Scientist: How does an antibody grip a surface that mixes polar helix faces, exposed backbone and charged side chains with scattered hydrocarbon? That is the problem this site on adenylate kinase poses.

The target sequence: MRLILLGPPGAGKGTQAGLLTKKHGIPQLSTGDMLRAAVAQQSEIGKRAKAVMDAGQLVSDEIVNQIVSERIDAPDCANGFILDGYPRTVPQAQALSQMLSGKGLKLDAVIELKVDENALVKRMESRVAETIAKGAQVRSDDNPEAFRKRLVEYREKTAPLSSYYAGTGELRIINGMAPVEEVTAEIERILVPA

The starting Fv: VH: QVQLVQSGAEVKKPGASVKVSCKASGYNITNSAYHWVRQAPGQGLEWIGKIFPFNNPTHFNQKFEDRATLTVDRSTSTVYMELSSLRSEDTAVYYCAKSDYRALGYWGQGTTVTVSS VL: DIQMTQSPSSLSASVGDRVTITCRTSGNIGYDLAWYQQKPGKAPKLLIYNANYLADAVPSRFSGSGSGTDYTLTISSLQPEDFATYYCQHSRRFPLTFGGGTKVEIK

Predicted complex (target, then binder):
């Protein structure tokens, strides 16, 4: 089982990843975690990544792609994995396709949790109102306006990637507003061969 | 905007081959799968096969697997379908289409292929 | 191969009528279903993808529903430009197959 999960903030992506990783015994792979682990292990690619970051520079696609390549070869990825936050660009998606093909592997699906953005903003507004009613401080990144900005940024940054996977036929759209167990059941249904 | 423009009509004799072109514009051809579908006169739609131009994997309807060839020229953004050993039953309009959301989102105008003696 | 059975094969309706077309599959295709409109002498046009998502620039009077093996295309208020043949198509596995079509005639 080899998946990419796509979804904006508040779509339940983390909840679904947690359920799937536990049920299938596969890891969730985030770019940040893989990068930190490679640096901590002092692998050859981790040393290169650390040198770039210490110089105040952004880690290149070449380094990120190699970190991902080495990570998916690990024994805990033998039954598959869930990628989160990678790929983020079409060039990275193409690199992942080539990487998997070269290892005799393929993606099973790219799952996009589709949401009603206005409904998500309303849920954030309710949470903020509850926090204020309890006398707690609202965090600057938990206010409705900040949340709406993150939704817009997500949509703009992800649109080329979603369009790419729509074009390859790997993209599967699921109603992210449904109850958690219904979303999980739908993901499982996509993964079962017809 | 995505546009698919196909080559002109063809008249062929039984046993010949035909090669239909499909030029894509407004989109990077390597970012999508392309399909071929045909429609005989007065009939429904029949899927022939697909190609993904990034690394050229193909899949075919078993009916056509021995006779159909799909190729791509990335420098001209053109996908080709060649059908060999033509018979009168191959008389149809041949369409190319670009994949979108596991559906055929954009279609060429069609190419009429007539096979007659 | 997954067989696609469309019904009815043809229908006549008046402008403003609600029209319903069904597609039944021989195997479970989940949400891997599309609907197309084809006018005489023209290429098909995508209307609905993923069973119930409206394609770009398609009027909101079109809607899709269903999952598994039973699917429906609905035109809520038929317009003169909706005279066409409609096809369902699955993309669950190879080969892709189409329904036999439904010809909609305006009275």
């Amino acid at each position: 089982m080899r998946l990419i999960l796509l979804g904006p903030p508040g779509a339940g992506k983390g909840t679904q990843a947690g359920l799937l990783t536990k049920k299938h015994g596969i890891p969730q792979l985030s770019t940040g975690d893989m990068l930190r682990a490679a640096v901590a292990q002092q692998s050859e690619i981790g040393k290169r990544a650390k040198a770039v970051m210490d110089a105040g520079q952004l880690v290149s696609d070449e380094i990120v792609n190699q970190i991902v390549s080495e990570r998916i070869d690990a024994p805990d990825c033998a039954n598959g994995f869930i990628l989160d936050g990678y790929p983020r660009t079409v060039p990275q998606a193409q690199a992942l396709s080539q990487m998997l093909s070269g290892k005799g592997l393929k993606l099973d699906a790219v799952i996009e949790l589709k949401v009603d953005e206005n409904a998500l903003v309303k849920r954030m507004e309710s949470r903020v109102a509850e926090t204020i009613a309890k006398g707690a401080q609202v965090r600057s990144d938990d206010n409705p306006e900040a949340f709406r900005k993150r939704l817009v940024e997500y949509r703009e940054k992800t649109a080329p990637l979603s369009s790419y996977y729509a074009g390859t036929g790997e993209l599967r759209i699921i109603n992210g507003m449904a109850p958690v167990e219904e979303v999980t059941a739908e993901i499982e249904r996509i993964l079962v061969p017809a | 905007q995505v546009q698919l423009v196909q080559s002109g009509a063809e008249v062929k004799k039984p046993g010949a081959s035909v090669k239909v072109s499909c030029k894509a514009s407004g989109y990077n051809i390597t970012n999508s799968a392309y399909h071929w579908v045909r429609q005989a006169p007065g009939q429904g739609l029949e899927w022939i096969g697909k190609i993904f131009p990034f690394n050229n994997p193909t899949h075919f309807n078993q009916k056509f697997e021995d006779r159909a060839t799909l190729t791509v020229d990335r420098s001209t953004s053109t996908v080709y379908m060649e059908l060999s050993s033509l018979r009168s039953e191959d008389t149809a309009v041949y369409y190319c289409a670009k994949s979108d959301y596991r559906a055929l989102g954009y279609w060429g105008q069609g190419t009429t292929v007539t096979v007659s003696s | 191969d997954i067989q696609m059975t469309q019904s009815p094969s043809s229908l006549s309706a008046s402008v403003g009528d609600r029209v319903t077309i069904t597609c039944r599959t021989s195997g479970n295709i989940g949400y891997d279903l599309a609907w197309y409109q084809q006018k005489p002498g023209k290429a098909p046009k995508l209307l609905i993808y993923n069973a119930n998502y409206l394609a770009d620039a398609v009027p909101s009077r079109f809607s899709g529903s269903g999952s598994g093996t039973d699917y429906t295309l609905t035109i809520s208020s038929l317009q003169p430009e909706d005279f066409a043949t409609y096809y369902c198509q699955h993309s669950r596995r190879f080969p892709l197959t189409f329904g036999g079509g439904t010809k909609v005639e305006i009275k």

Colleague: All structures and binding effects here are computed, not measured. Numbering runs sequentially along each chain, and residues without a VH or VL label belong to the target.

Scientist: Characterise the first round, VH Tyr101Asn with VH Arg102Gly.

Colleague: Predicted binding is greatly impaired, and no reliable pose emerges. In CDR-H3, VH Tyr101 lies against Ala166, Leu171 and Ile173, while VH Arg102 hydrogen-bonds to the Gly169 backbone. Shrinking both probably strips away that coverage, though their effects cannot be separated.

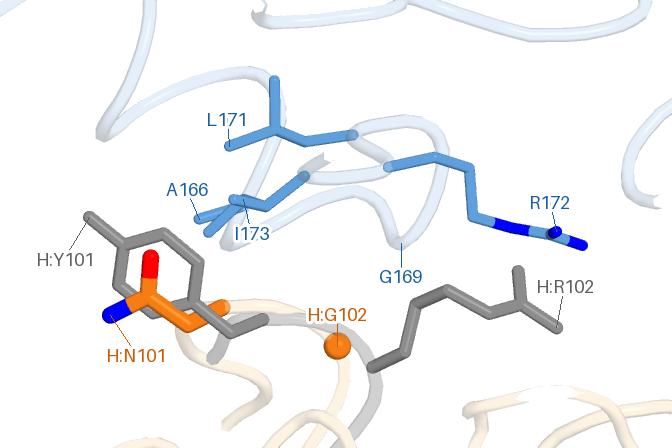
VH Tyr101Asn and Arg102Gly, overlaid on the earlier pose near Ala166, Leu171 and Arg172, with old side chains gray, new ones orange and target residues blue. Only one of the repeated predictions is pictured each time, with dashes for its possible hydrogen bonds; a bond that most other predictions lack is treated as absent in the text.

Scientist: Should I prioritize VH Ala33Glu, Leu104Ile and Gly105Ala together?

Colleague: No, predicted binding falls sharply, with no dependable placement. VH Ala33 makes a backbone hydrogen bond with Gly167; the other two have no lasting target contact. A carboxylate may be costly there, but changes within CDR-H3 could also be responsible.

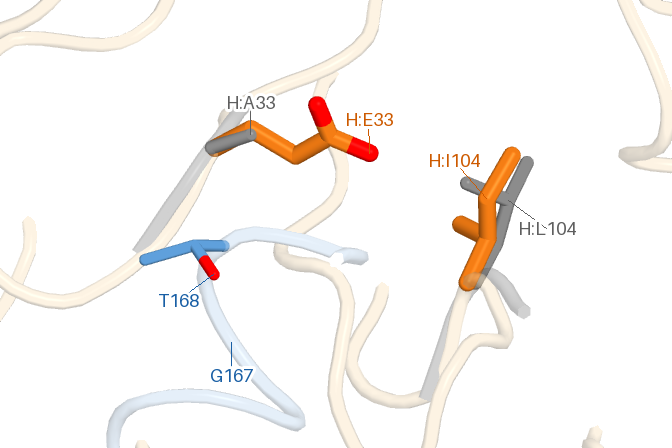
VH Ala33Glu and Leu104Ile, overlaid on the earlier pose, with Gly167 and Thr168.

Scientist: Does VL Arg92Trp retain, exceed or fall short of the starting design's binding?

Colleague: It is predicted to fall short, and its pose is uncertain. This CDR-L3 arginine sits near the like-charged Arg172, but hydrogen-bonds to the backbones of Arg189 and Val192. A bulky indole may fit the target's tail poorly.

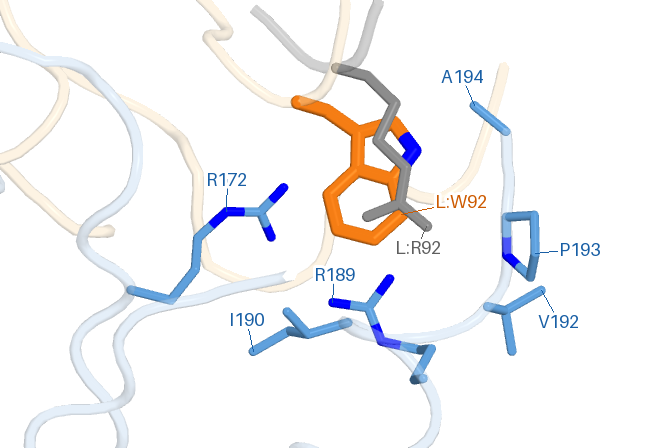
VL Arg92Trp with Arg172, Arg189, Val192 and Ala194.

Scientist: What is your best estimate for VH Asp100Trp?

Colleague: It strengthens binding greatly, by this estimate. The aspartate only grazes Ala166, whereas tryptophan packs against it, and VL Arg93 gains packing with Ala194. An indole plausibly suits the alanine's methyl group better than a charge does. This becomes the best design so far.

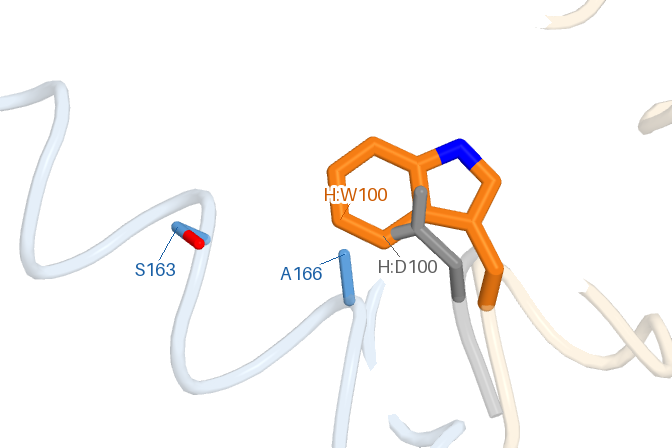
VH Asp100Trp beside Ser163 and Ala166.

Scientist: What do VH Lys50Ser and VL Tyr53Lys do to the strength of the complex?

Colleague: They are predicted to weaken it. VH position 50 loses a marginal contact with Thr168, and the new VL lysine only brushes Ile173, where tyrosine packs. VL Tyr31 gains contact with Arg189, while VL Arg92 loses its hydrogen bond there. Either substitution could be responsible, and neither is kept from this round.

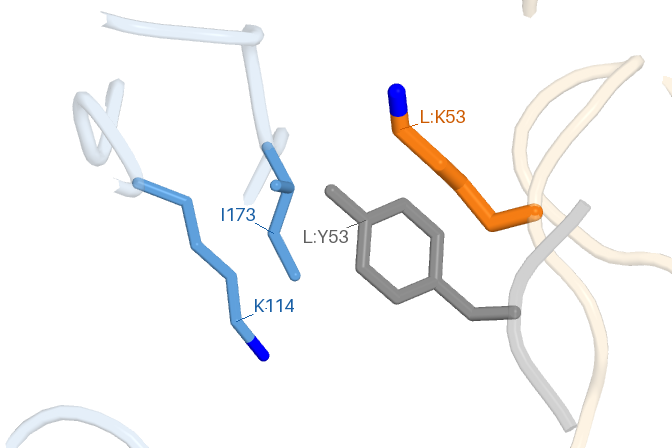
VL Tyr53Lys near Lys114 and Ile173.

Scientist: Characterise the outcome of VH Tyr101Arg.

Colleague: Modelled binding is severely impaired, with no trustworthy pose. The tyrosine covers nonpolar Ala166, Leu171 and Ile173, which probably make a poor home for a charged guanidinium group.

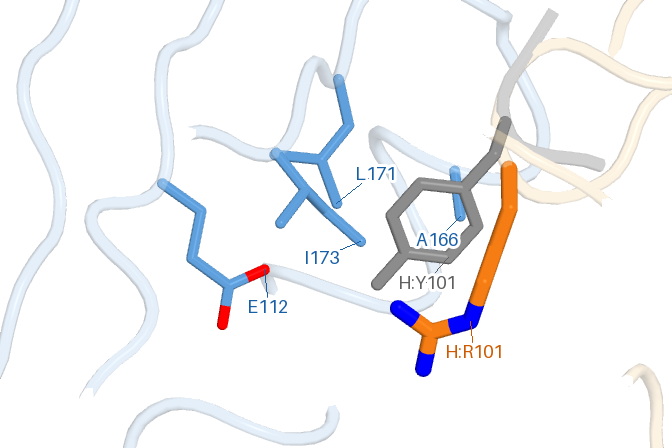
VH Tyr101Arg, overlaid on the earlier pose, with Glu112, Ala166, Leu171 and Ile173.

Scientist: Should I prioritize VH Ser32Thr and Phe54Asp with VL Asn28Gly?

Colleague: No, expected binding drops steeply and the placement is unresolved. VH Ser32 hydrogen-bonds to the Gly167 backbone, VH Phe54 rests on Gln94 and Gln98, and VL Asn28 skims Arg189. Crowding at the serine or losing the ring's packing could each matter.

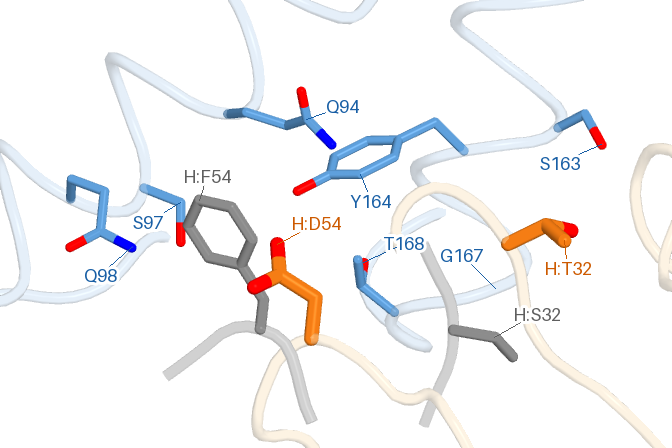
VH Phe54Asp and Ser32Thr with Gln94, Gln98, Tyr164 and Gly167.

Scientist: How does VL Ile29Val compare with the best design so far?

Colleague: It retains about the same predicted binding. Neither side chain keeps contact with the target, so losing one carbon in CDR-L1 seems to matter little. The isoleucine stays.

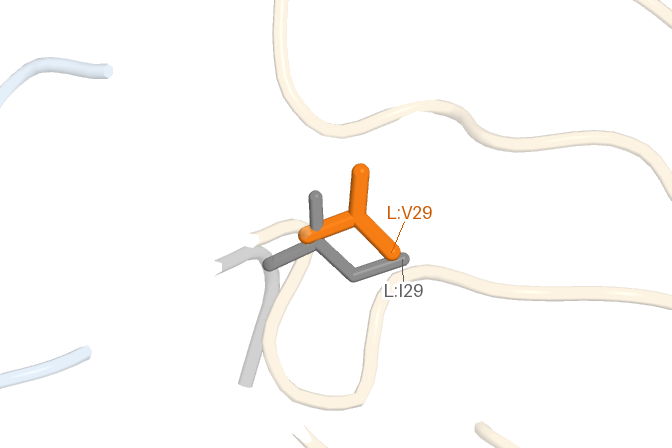
VL Ile29Val, with no target residue close enough to draw.

Scientist: Could you estimate the effect of VH Phe54Leu with VH Ser99Thr?

Colleague: They strengthen binding, by this estimate. In CDR-H2, leucine preserves the packing against Gln94 and Gln98, so a ring appears unnecessary. Threonine packs against Gly167, which serine by now only grazes, perhaps thanks to its extra methyl group. The credit cannot be divided, and both carry forward.

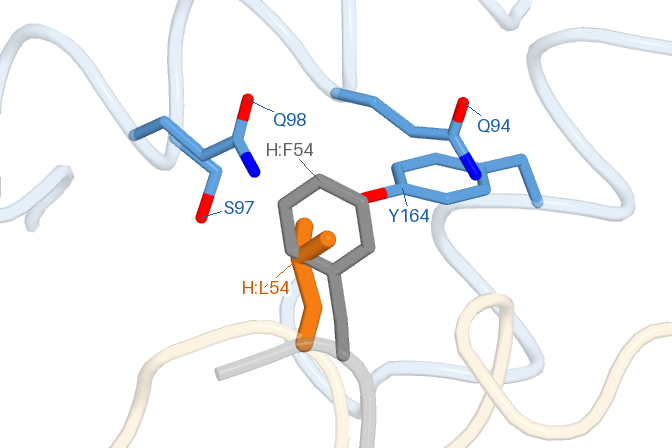
VH Phe54Leu against the helix bearing Gln94, Ser97 and Gln98.

Scientist: What does VH Ala33Tyr do to the complex?

Colleague: It weakens it greatly in the prediction. Like alanine, tyrosine keeps the Gly167 backbone hydrogen bond and packs against Thr168. Elsewhere, VH Tyr101 loses a hydrogen bond to Glu112, and VL Asn50 loses packing with Ile173. The ring may shift the Fv, but the local contacts do not explain the drop. Alanine stays.

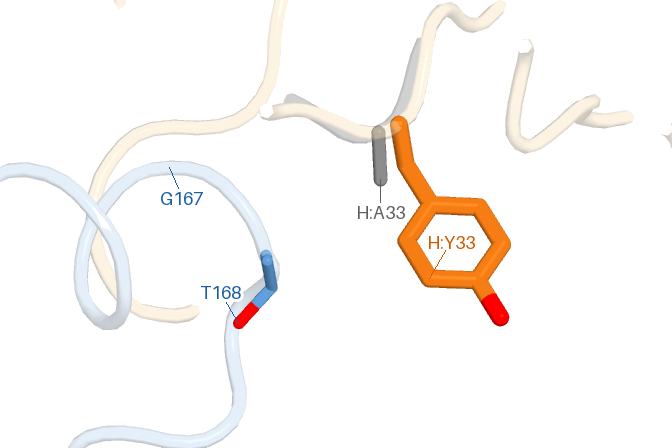
VH Ala33Tyr beside Gly167 and Thr168.

Scientist: Characterise VH Ala33Tyr combined with VH Pro57Ala and VL Tyr53Lys.

Colleague: Predicted binding improves, and all three carry forward. VH Tyr33 packs against Thr168 without the Gly167 hydrogen bond, VL Lys53 only brushes Ile173, and VH position 57 stays clear of the target. VL Tyr31 gains packing with Arg189, but the same Glu112 and Ile173 contacts disappear, as does the bond from VH Arg102 to Gly169.

These contacts hardly explain the gain. Removing proline might let CDR-H2 accommodate the tyrosine, but that substitution is never tested alone.

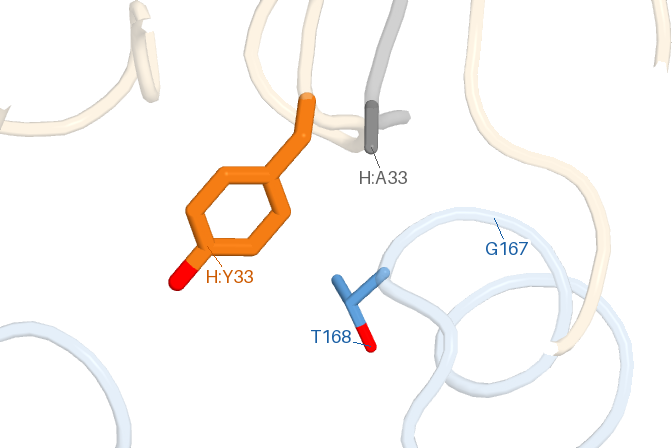
VH Ala33Tyr in the combined variant, with Gly167 and Thr168.

Scientist: Should I prioritize VH Tyr33Val and Asn55Asp with VL Arg92Trp?

Colleague: No, predicted binding falls heavily, leaving no credible pose. VH Tyr33 supplies packing on Thr168, and VH Asn55 a hydrogen bond to Ser101. VL Arg92 now only skims Ile190, Val192 and Pro193. Tryptophan there also fares poorly alone, but the smaller valine or the new charge could contribute.

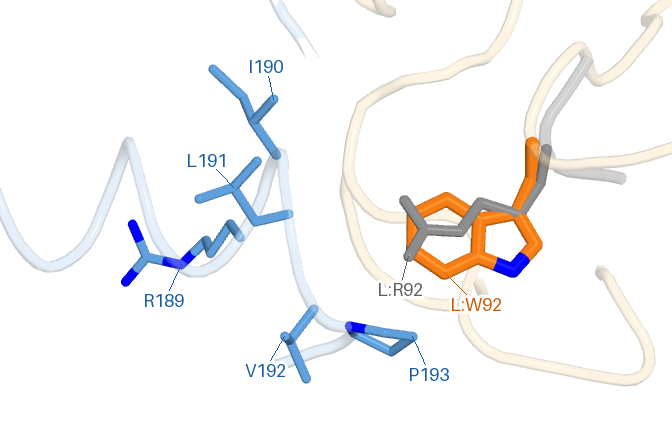
VL Arg92Trp, overlaid on the earlier pose, with Arg189, Ile190, Val192 and Pro193.

Scientist: Where does VH Tyr101Met with VL Leu33Val and Arg92His stand against the best design so far?

Colleague: It exceeds it in predicted binding, and all three are kept. Methionine preserves the Ala166 backbone hydrogen bond and the packing on Ala166, Leu171 and Ile173, suggesting that nonpolar coverage matters more than aromaticity. Histidine packs against Val192 and Ala194 and hydrogen-bonds to the Pro193 backbone. VL position 33 remains out of contact.

VH Phe52 also gains packing with Ser97, VL Arg93 with Ala194, and VH Arg102 trades Arg172 for Gly169. No single substitution can claim the gain.

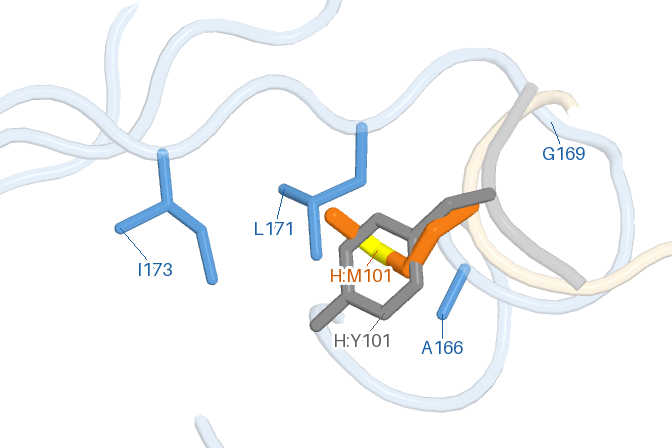
VH Tyr101Met with Ala166, Gly169, Leu171 and Ile173.

Scientist: What is your estimate for VH Asn31Tyr, Tyr33Arg and Phe52Met together?

Colleague: They weaken binding greatly, by this estimate, and no firm pose remains. VH Asn31 hydrogen-bonds to Gln94 and lies against Tyr164, while VH Tyr33 and Phe52 both cover Thr168. Replacing the small amide and both rings may disrupt that whole patch.

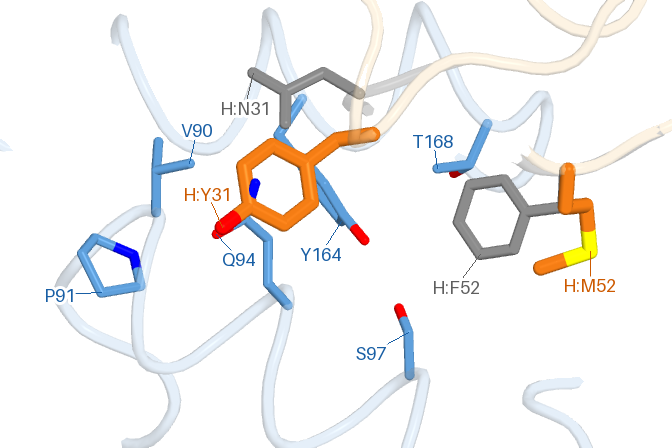
VH Asn31Tyr and Phe52Met, overlaid on the earlier pose, with Gln94, Ser97, Tyr164 and Thr168.

Scientist: Which design comes out best overall?

Colleague: The one carrying VH Ala33Tyr, Phe54Leu, Pro57Ala, Ser99Thr, Asp100Trp and Tyr101Met, with VL Leu33Val, Tyr53Lys and Arg92His. Its predicted binding is far better than the start's, and its interface is modelled with confidence.

Its sequence: VH: QVQLVQSGAEVKKPGASVKVSCKASGYNITNSYYHWVRQAPGQGLEWIGKIFPLNNATHFNQKFEDRATLTVDRSTSTVYMELSSLRSEDTAVYYCAKTWMRALGYWGQGTTVTVSS VL: DIQMTQSPSSLSASVGDRVTITCRTSGNIGYDVAWYQQKPGKAPKLLIYNANKLADAVPSRFSGSGSGTDYTLTISSLQPEDFATYYCQHSHRFPLTFGGGTKVEIK

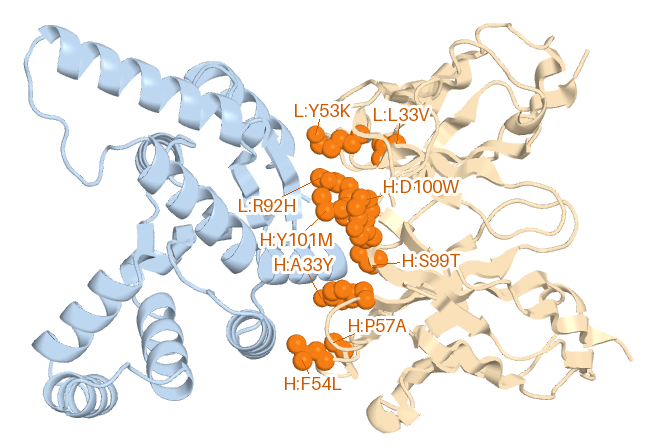
The final complex, with the target pale blue, the binder pale orange and side chains that differ from the start as orange spheres.

Scientist: What does this target want from a binder?

Colleague: The predictions favor nonpolar coverage from CDR-H3: tryptophan at VH 100, the clearest single gain, and methionine or tyrosine at VH 101 over Ala166, Leu171 and Ile173. Around this, the best design uses VH Thr99 against Gly167, aromatic VH Tyr33 and Phe52 on Thr168, and VH Leu54 along the glutamines.

Small polar residues supply hydrogen bonds: VH Thr30 and Asn31 to Gln94, VH Ser32 to Gly167, and VH Asn55 to Ser101. VL Asp32 forms a salt bridge with Arg172, VL Tyr31 meets Glu186 and Arg189, and compact VL His92 fits the tail.

The predictions argue against arginine at VH 101, tryptophan at VL 92, and tyrosine at VH 33 without its accompanying substitutions. New charges at VH 33, 54 and 55 also look risky, although they appear only in combinations.